Shaping a nanobody against a DUF7264 domain

The surface this nanobody covers is mostly a set of strands, where acidic side chains lie among aromatic and aliphatic ones, with a loop near the target's N-terminus alongside. The target is a DUF7264 domain-containing protein from Actinomycetes. All structures and binding outcomes here are computed predictions, and none comes from an experiment.

Target sequence: MAGLGWTPYYEDINLRDGQDWITRIPRDAREGPIPAGTTTEVEWANGTTWAGEIEDDAVVFRVESEQADFIPQGTEHTIWVRYPNGDTETFDDYPFYVGKARRNAFTVRN

Starting nanobody: DVQLVESGGGLVQPGGSLRLSCAASESLSSFALMAWYRQGPGEQRELVAVISFRGRTFYADSVKGRFTISRDNAKNMVYLLMSNLRPEDTAVYYCNRVNYDPWGQGTQVTVSS

Folding the sequences together gives this model.
């Protein structure tokens, strides 16, 4: 049944050697504001995590090149969003995006 | 090239339990996200449960509280423990990585009196 299951979006994370990775993913306005206490992170297959922020109902990442340069080409990622659950006093985790690291894509037309 | 083989399905009565297994031919540590999907008769394949490298999980609402996904990296296994099964859980269950197009044969789960 369409609409009853959650399926993450697919997007590669494009990284360039020596550049910060900065991205903003706004929430669809039809879904309402992002709940207070929501957290977000990128989880890489190699165990590395990058903490993000929630700003103005958007998921925001600002990752310095020193950290971003260590992610190899093709490493798989998941961007998680964690909503607080006041009923259980826990979090509901959603895999928002999945994909791979793509290094230096600026020079490749795709 | 990693092969994923599902097993553990069968015929079970409503309220029963099953544990599905997904065997990988190589280390699972290279995959950020492993998932179980299912496809019922005449339906589209749907996401059931997800587990990350660090053990973070997500469940479809229809199975939350009844199903538990786990992974054992030492054995290169992913599991789906299904409890309190209902007839609507009848489906072919597939294990896969989220970004991978080839699907295995799956394992049939039938919940019937």
């Amino acid at each position: 049944m369409a609409g009853l299951g959650w399926t993450p979006y697919y997007e590669d994370i494009n990284l360039r050697d020596g550049q910060d990775w900065i991205t903003r993913i706004p929430r669809d306005a039809r879904e309402g504001p992002i709940p207070a206490g929501t957290t977000t992170e990128v989880e890489w297959a190699n165990g590395t995590t990058w903490a993000g922020e929630i700003e103005d109902d958007a998921v925001v990442f600002r990752v310095e090149s020193e950290q971003a340069d260590f992610i190899p080409q093709g490493t798989e990622h998941t961007i998680w969003v964690r909503y607080p659950n006041g009923d259980t006093e826990t979090f509901d985790d959603y895999p928002f995006y999945v994909g791979k690291a793509r290094r230096n894509a600026f020079t490749v037309r795709n | 090239d990693v092969q994923l083989v599902e097993s553990g399905g069968g015929l079970v009565q409503p309220g029963g339990s099953l544990r599905l297994s997904c065997a990988a031919s190589e280390s699972l540590s290279s995959f950020a996200l492993m998932a179980w999907y299912r496809q019922g008769p005449g339906e589209q394949r749907e996401l059931v449960a997800v587990i990350s490298f660090r053990g973070r999980t997500f469940y479809a609402d229809s199975v939350k509280g009844r199903f538990t996904i786990s992974r054992d990296n030492a054995k290169n296994m992913v599991y789906l423990l299904m409890s309190n099964l209902r007839p609507e859980d009848t489906a072919v269950y597939y294990c896969n990585r989220v970004n991978y197009d080839p699907w295995g044969q799956g394992t049939q789960v039938t919940v019937s009196s």

Numbering runs sequentially along each chain, with no antibody scheme. Each mutant is built on and compared with the working design, meaning the best one so far.

The first mutant combines Leu33→Thr in CDR1 with Asn99→Tyr in CDR3, and scores far above the starting nanobody. Thr33 keeps leucine's contact with target Thr78 but gives up Trp80. Asn99 touches only target Tyr10, whereas the tyrosine lies against Pro8, Tyr9, Tyr10 and Val98 and hydrogen-bonds to the Pro8 backbone. Binder Leu47 and Tyr100 also pick up target Thr7 and Lys100, respectively. The ring's broad coverage is a plausible cause, but the swaps arrive together, so neither can claim the credit. Both are carried forward.

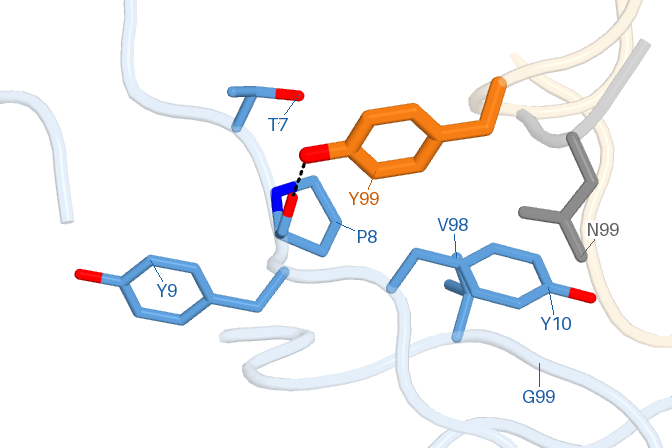
Asn99→Tyr beside target Pro8, Tyr9, Tyr10 and Val98, with the old side chain gray, the new one orange and target residues blue. The close-ups each come from a single predicted structure, whose polar contacts are dashed; some don't hold up in repeat predictions, and the text doesn't count them.

Ser52→Thr, in CDR2, scores far below the working design. The serine hydrogen-bonds to target Glu43 and rests against Trp80, while the mutant cannot be placed reliably on the target. Threonine keeps the hydroxyl, so the likely problem is a lack of room for its extra methyl group.

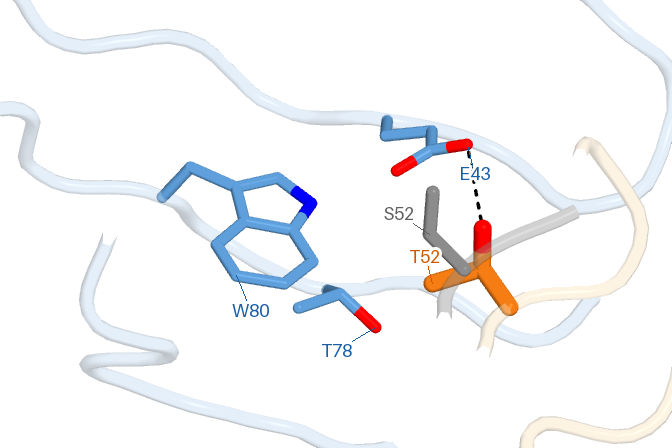
Ser52→Thr with target Glu43, Thr78 and Trp80.

Arg97→Glu, in CDR3, also lands far below. Arginine forms a salt bridge with target Glu76, and glutamate puts a negative charge next to that same acid. Binder Arg54 and Tyr100 lose their contacts with target Thr49 and Lys100 too. Trading attraction for repulsion probably explains the drop.

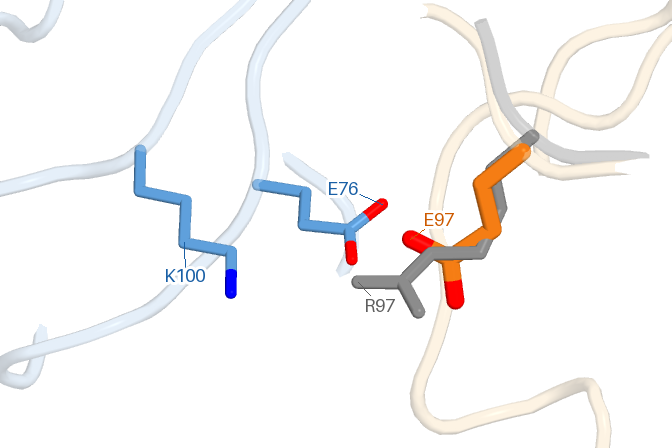
Arg97→Glu with target Glu76 and Lys100.

With Leu28→Ile, in CDR1, the mutant scores above the working design and replaces it. Neither side chain makes lasting contact with the target. Elsewhere, binder Tyr100 gains a hydrogen bond to target Glu76, and binder Ala32 leaves target Ala45. The effect may be indirect, through loop shape, but the contacts do not settle it.

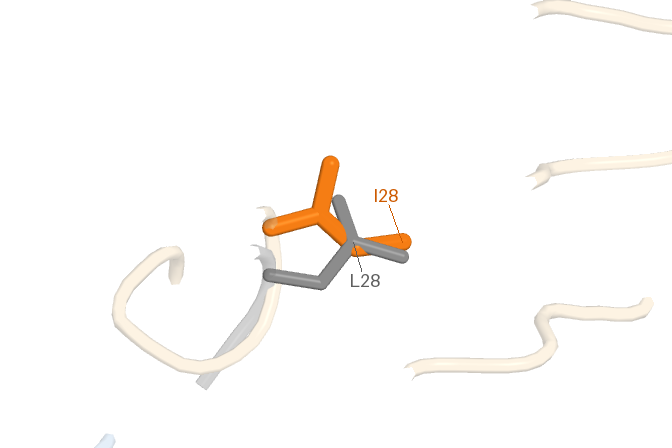
Leu28→Ile, with no target residue near enough to draw.

Swapping the binder's Val98→Phe, in CDR3, gives a mutant that scores far below. Both side chains lie against target Pro8 and Val98, so the ring finds no new partner. Meanwhile binder Tyr100 loses target Glu76 and Lys100, and binder Phe53 loses its backbone hydrogen bond to target Glu43. The added bulk seems to disturb the surrounding fit.

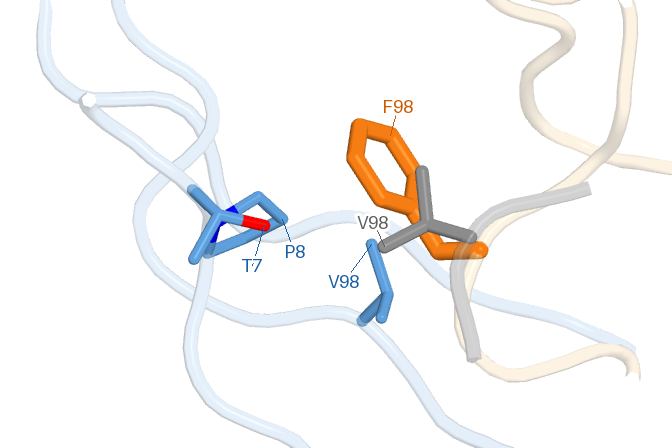
Binder Val98→Phe with target Thr7, Pro8 and Val98.

Ser52→Glu falls far below the working design. No trustworthy binding pose emerges, so there are no new contacts to read. A longer, negative side chain would be a poor replacement for a hydroxyl bonded to target Glu43, and crowding and repulsion may both contribute.

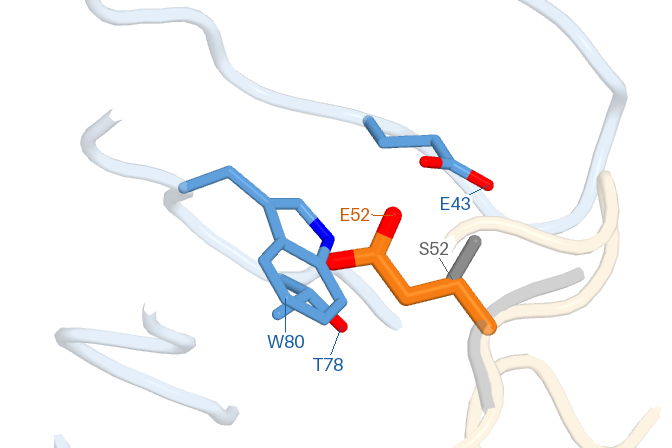
Ser52→Glu, overlaid on the working design's pose, with target Glu43, Thr78 and Trp80.

Phe31→Leu, in CDR1, scores far below as well. Phenylalanine only grazes target Ala45 and Glu76, and leucine grazes just Ala45. Other contacts shift: binder Thr33 now hydrogen-bonds to target Thr78 instead of packing against it, binder Val98 leaves target Pro8, and the bond from binder Phe53 to target Glu43 goes. The ring's faint contacts hardly explain so large a drop, so it may be supporting the binder's own loops.

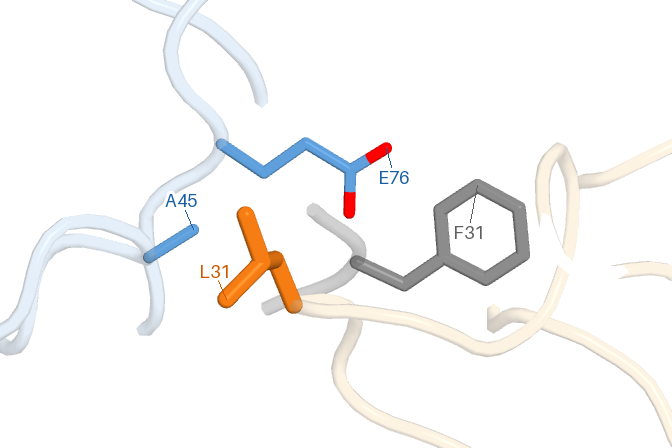
Phe31→Leu with target Ala45 and Glu76.

The CDR2 swap Arg56→Ile scores far below the working design. Arginine forms salt bridges with target Glu41 and Asp93 and lies against Trp80, though it also sits near the positive Arg82. Isoleucine still touches Trp80 and Asp93 but cannot pair with an acid. Binder Arg54 picks up salt bridges to target Glu41 and Glu43, apparently without making up the loss.

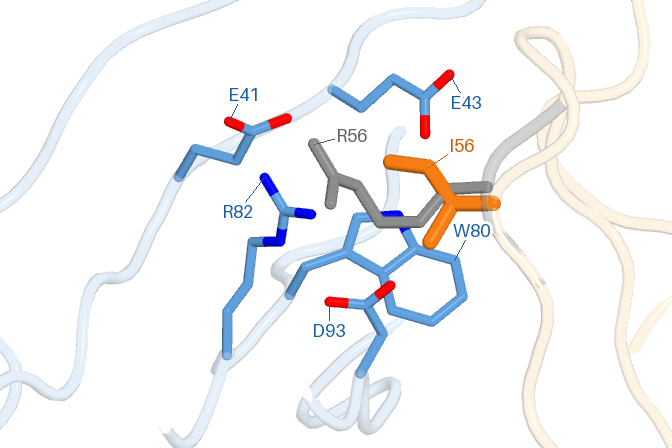
Arg56→Ile with target Glu41, Glu43, Trp80, Arg82 and Asp93.

Ala32→Tyr in CDR1 and Arg54→Thr in CDR2 together score far below. Ala32 touches target Glu76 and His77 and hydrogen-bonds to Glu76 through the backbone, while tyrosine keeps only the packing on Glu76. Thr54 retains arginine's backbone bond to target Glu43 and adds a side-chain one, but no longer reaches Thr49. Binder Tyr100 also loses its bond to target Glu76. A bulky ring at a close backbone contact is a reasonable suspect, though this pair cannot separate the two effects.

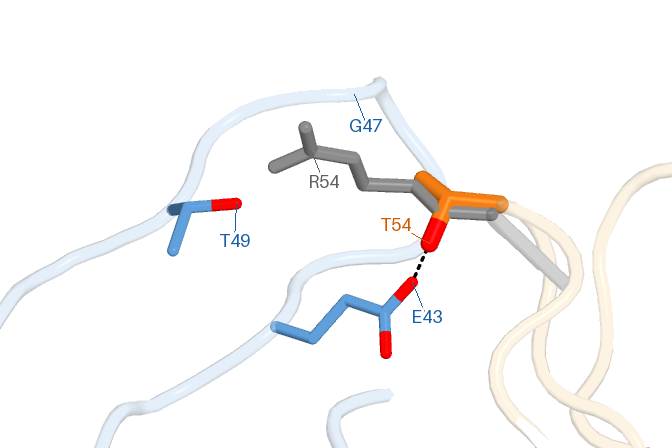
Arg54→Thr with target Glu43, Gly47 and Thr49.

Arg56→Gln comes in below the working design. Glutamine stays against target Trp80 and hydrogen-bonds to Asp93, but arginine's salt bridges are gone. The drop is smaller than with isoleucine, which suggests that a neutral polar group partly satisfies this acidic patch.

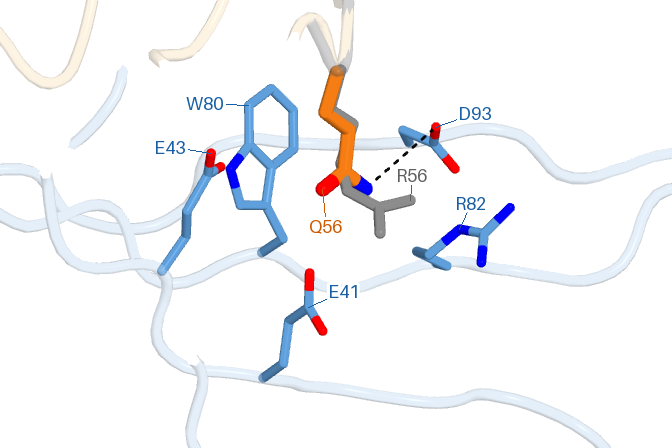
Arg56→Gln with target Glu41, Glu43, Trp80, Arg82 and Asp93.

Arg56→Lys scores about level with the working design, which keeps its arginine. Lysine preserves the salt bridge to target Glu41 and the packing on Trp80 and Asp93, though not the salt bridge to Asp93. Positive charge therefore looks like the main requirement. Binder Phe53 loses its bond to target Glu43 with isoleucine, glutamine and lysine alike, so that loss cannot explain their differences.

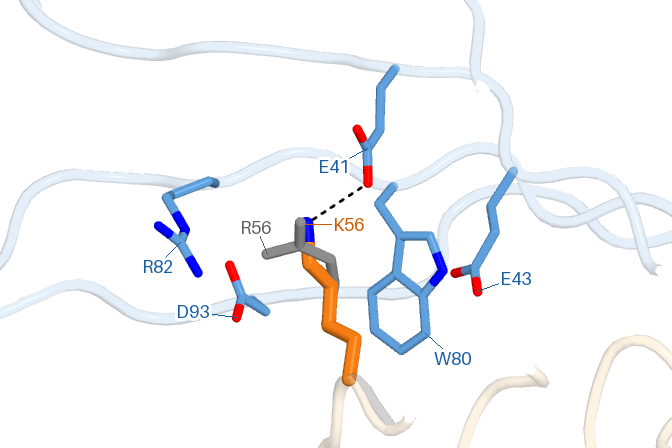
Arg56→Lys with target Glu41, Glu43, Trp80, Arg82 and Asp93.

Phe53→Ile, in CDR2, scores above and becomes the working design. Phenylalanine lies against target Ala45 and Gly47 and makes that backbone bond to Glu43, whereas isoleucine just brushes Glu43, Trp44 and Ala45. Binder Arg54 loses its own backbone bond to Glu43, but binder Val50 now meets target Trp80. The smaller residue may let CDR2 settle better over the tryptophan, since its own contacts do not explain the gain.

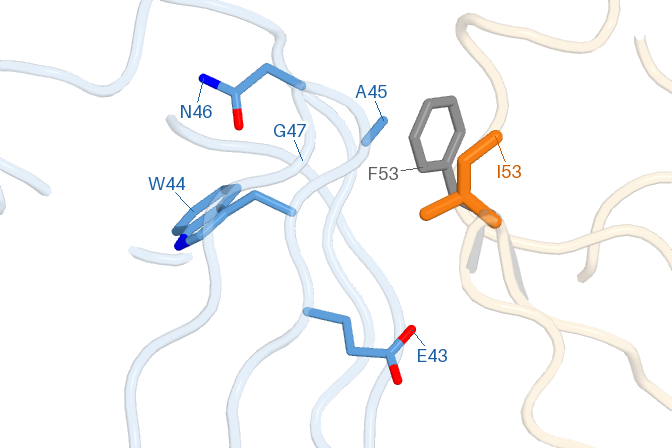
Phe53→Ile with target Glu43, Trp44, Ala45 and Gly47.

A mutant carrying Arg54→Leu and Tyr99→Ile scores below the working design. Leu54 stays on target Glu43 and restores the backbone bond to it, but loses Thr49. Ile99 keeps target Tyr10 and Val98 and adds Glu76 and Gly99, yet gives up Pro8, Tyr9 and the hydrogen bond to the Pro8 backbone. Weaker coverage of the N-terminal loop could be responsible, but either swap may contribute.

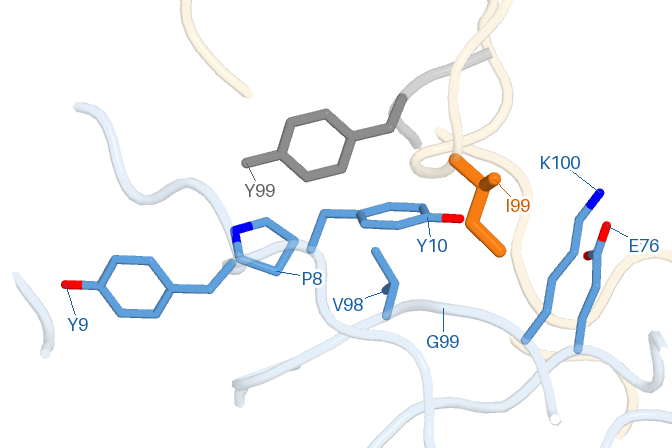
Tyr99→Ile with target Pro8, Tyr9, Tyr10, Glu76 and Val98.

Ser52→Tyr paired with Arg56→Trp scores far below. The modelled complex is too uncertain to show new contacts. The swaps remove serine's hydroxyl from beside target Glu43 and arginine's charge from beside Glu41, Glu43 and Asp93. Crowding near target Trp80 and lost charge both fit the earlier mutants, although their shares are unknown.

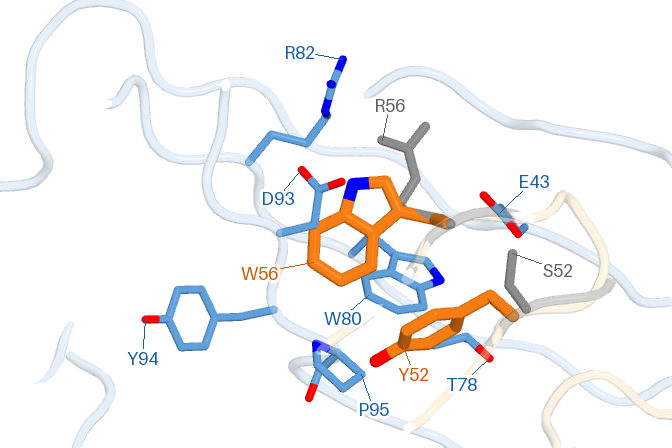
Ser52→Tyr and Arg56→Trp, overlaid on the working design's pose, with target Glu43, Trp80, Arg82 and Asp93.

For Tyr100→Glu, in CDR3, the result is below the working design. Tyrosine hydrogen-bonds to target Glu76 and rests against Lys100. Glutamate gains a salt bridge to that lysine but brings its negative charge close to Glu76. The new pairing apparently fails to offset the repulsion and the missing ring.

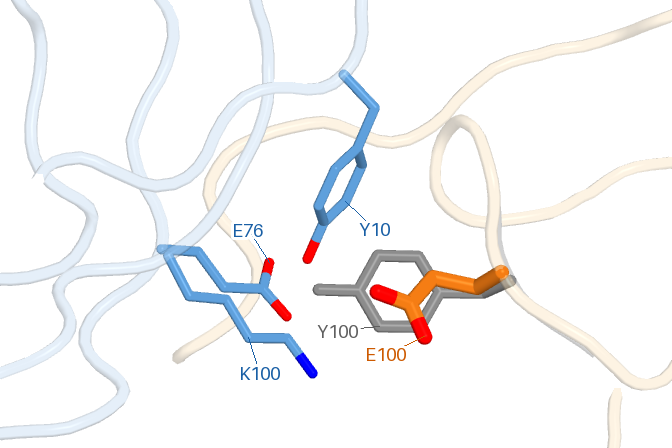
Tyr100→Glu with target Tyr10, Glu76 and Lys100.

Thr57→Ser, in CDR2, scores much the same as the working design and is not kept. Either residue makes only glancing contact with target Trp80 and Asp93, so the methyl group seems to matter little.

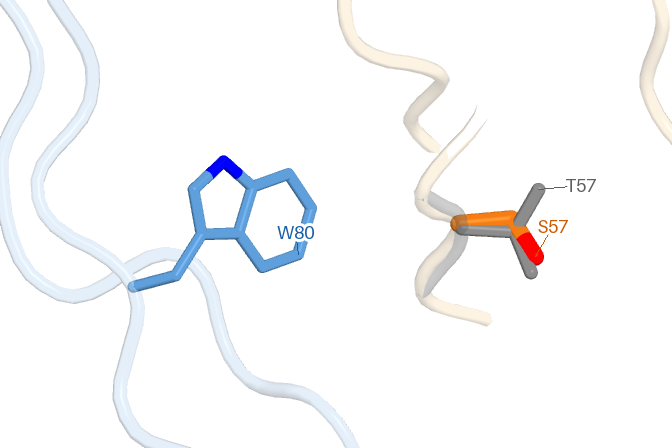
Thr57→Ser with target Trp80.

The best design overall carries Leu28→Ile, Leu33→Thr, Phe53→Ile and Asn99→Tyr. It scores far above the starting nanobody, and its interface is predicted with confidence.

Final nanobody: DVQLVESGGGLVQPGGSLRLSCAASESISSFATMAWYRQGPGEQRELVAVISIRGRTFYADSVKGRFTISRDNAKNMVYLLMSNLRPEDTAVYYCNRVYYDPWGQGTQVTVSS

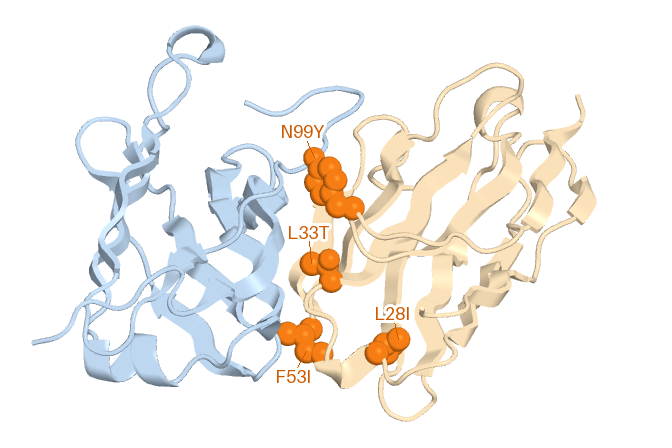
The whole final complex, with the target pale blue, the binder pale orange and side chains that differ from the start as orange spheres.

For this target, the predictions favor positive charge facing the acids: arginine or lysine at binder position 56, by target Glu41 and Asp93, and arginine at 97, by target Glu76. They favor a small serine at binder position 52, between target Glu43 and Trp80, where every larger replacement fares badly. Binder Val50 and Phe58 also cover that tryptophan, and framework Lys64 pairs with target Asp92, though none of these three is varied.

In CDR3, the preferred pattern is a compact Val98, Tyr99 along target Pro8 to Tyr10, and Tyr100 between target Glu76 and Lys100. The evidence for binder Tyr99, like that for Ala32, Thr33 and Arg54, comes only from paired swaps. At the margins, the predictions favor Ile28, Phe31 and Ile53 in the binder, even though they touch the target little or not at all. The things to avoid are acidic side chains near target Glu43 or Glu76, an uncharged residue at binder position 56, and extra bulk at binder positions 52 and 98.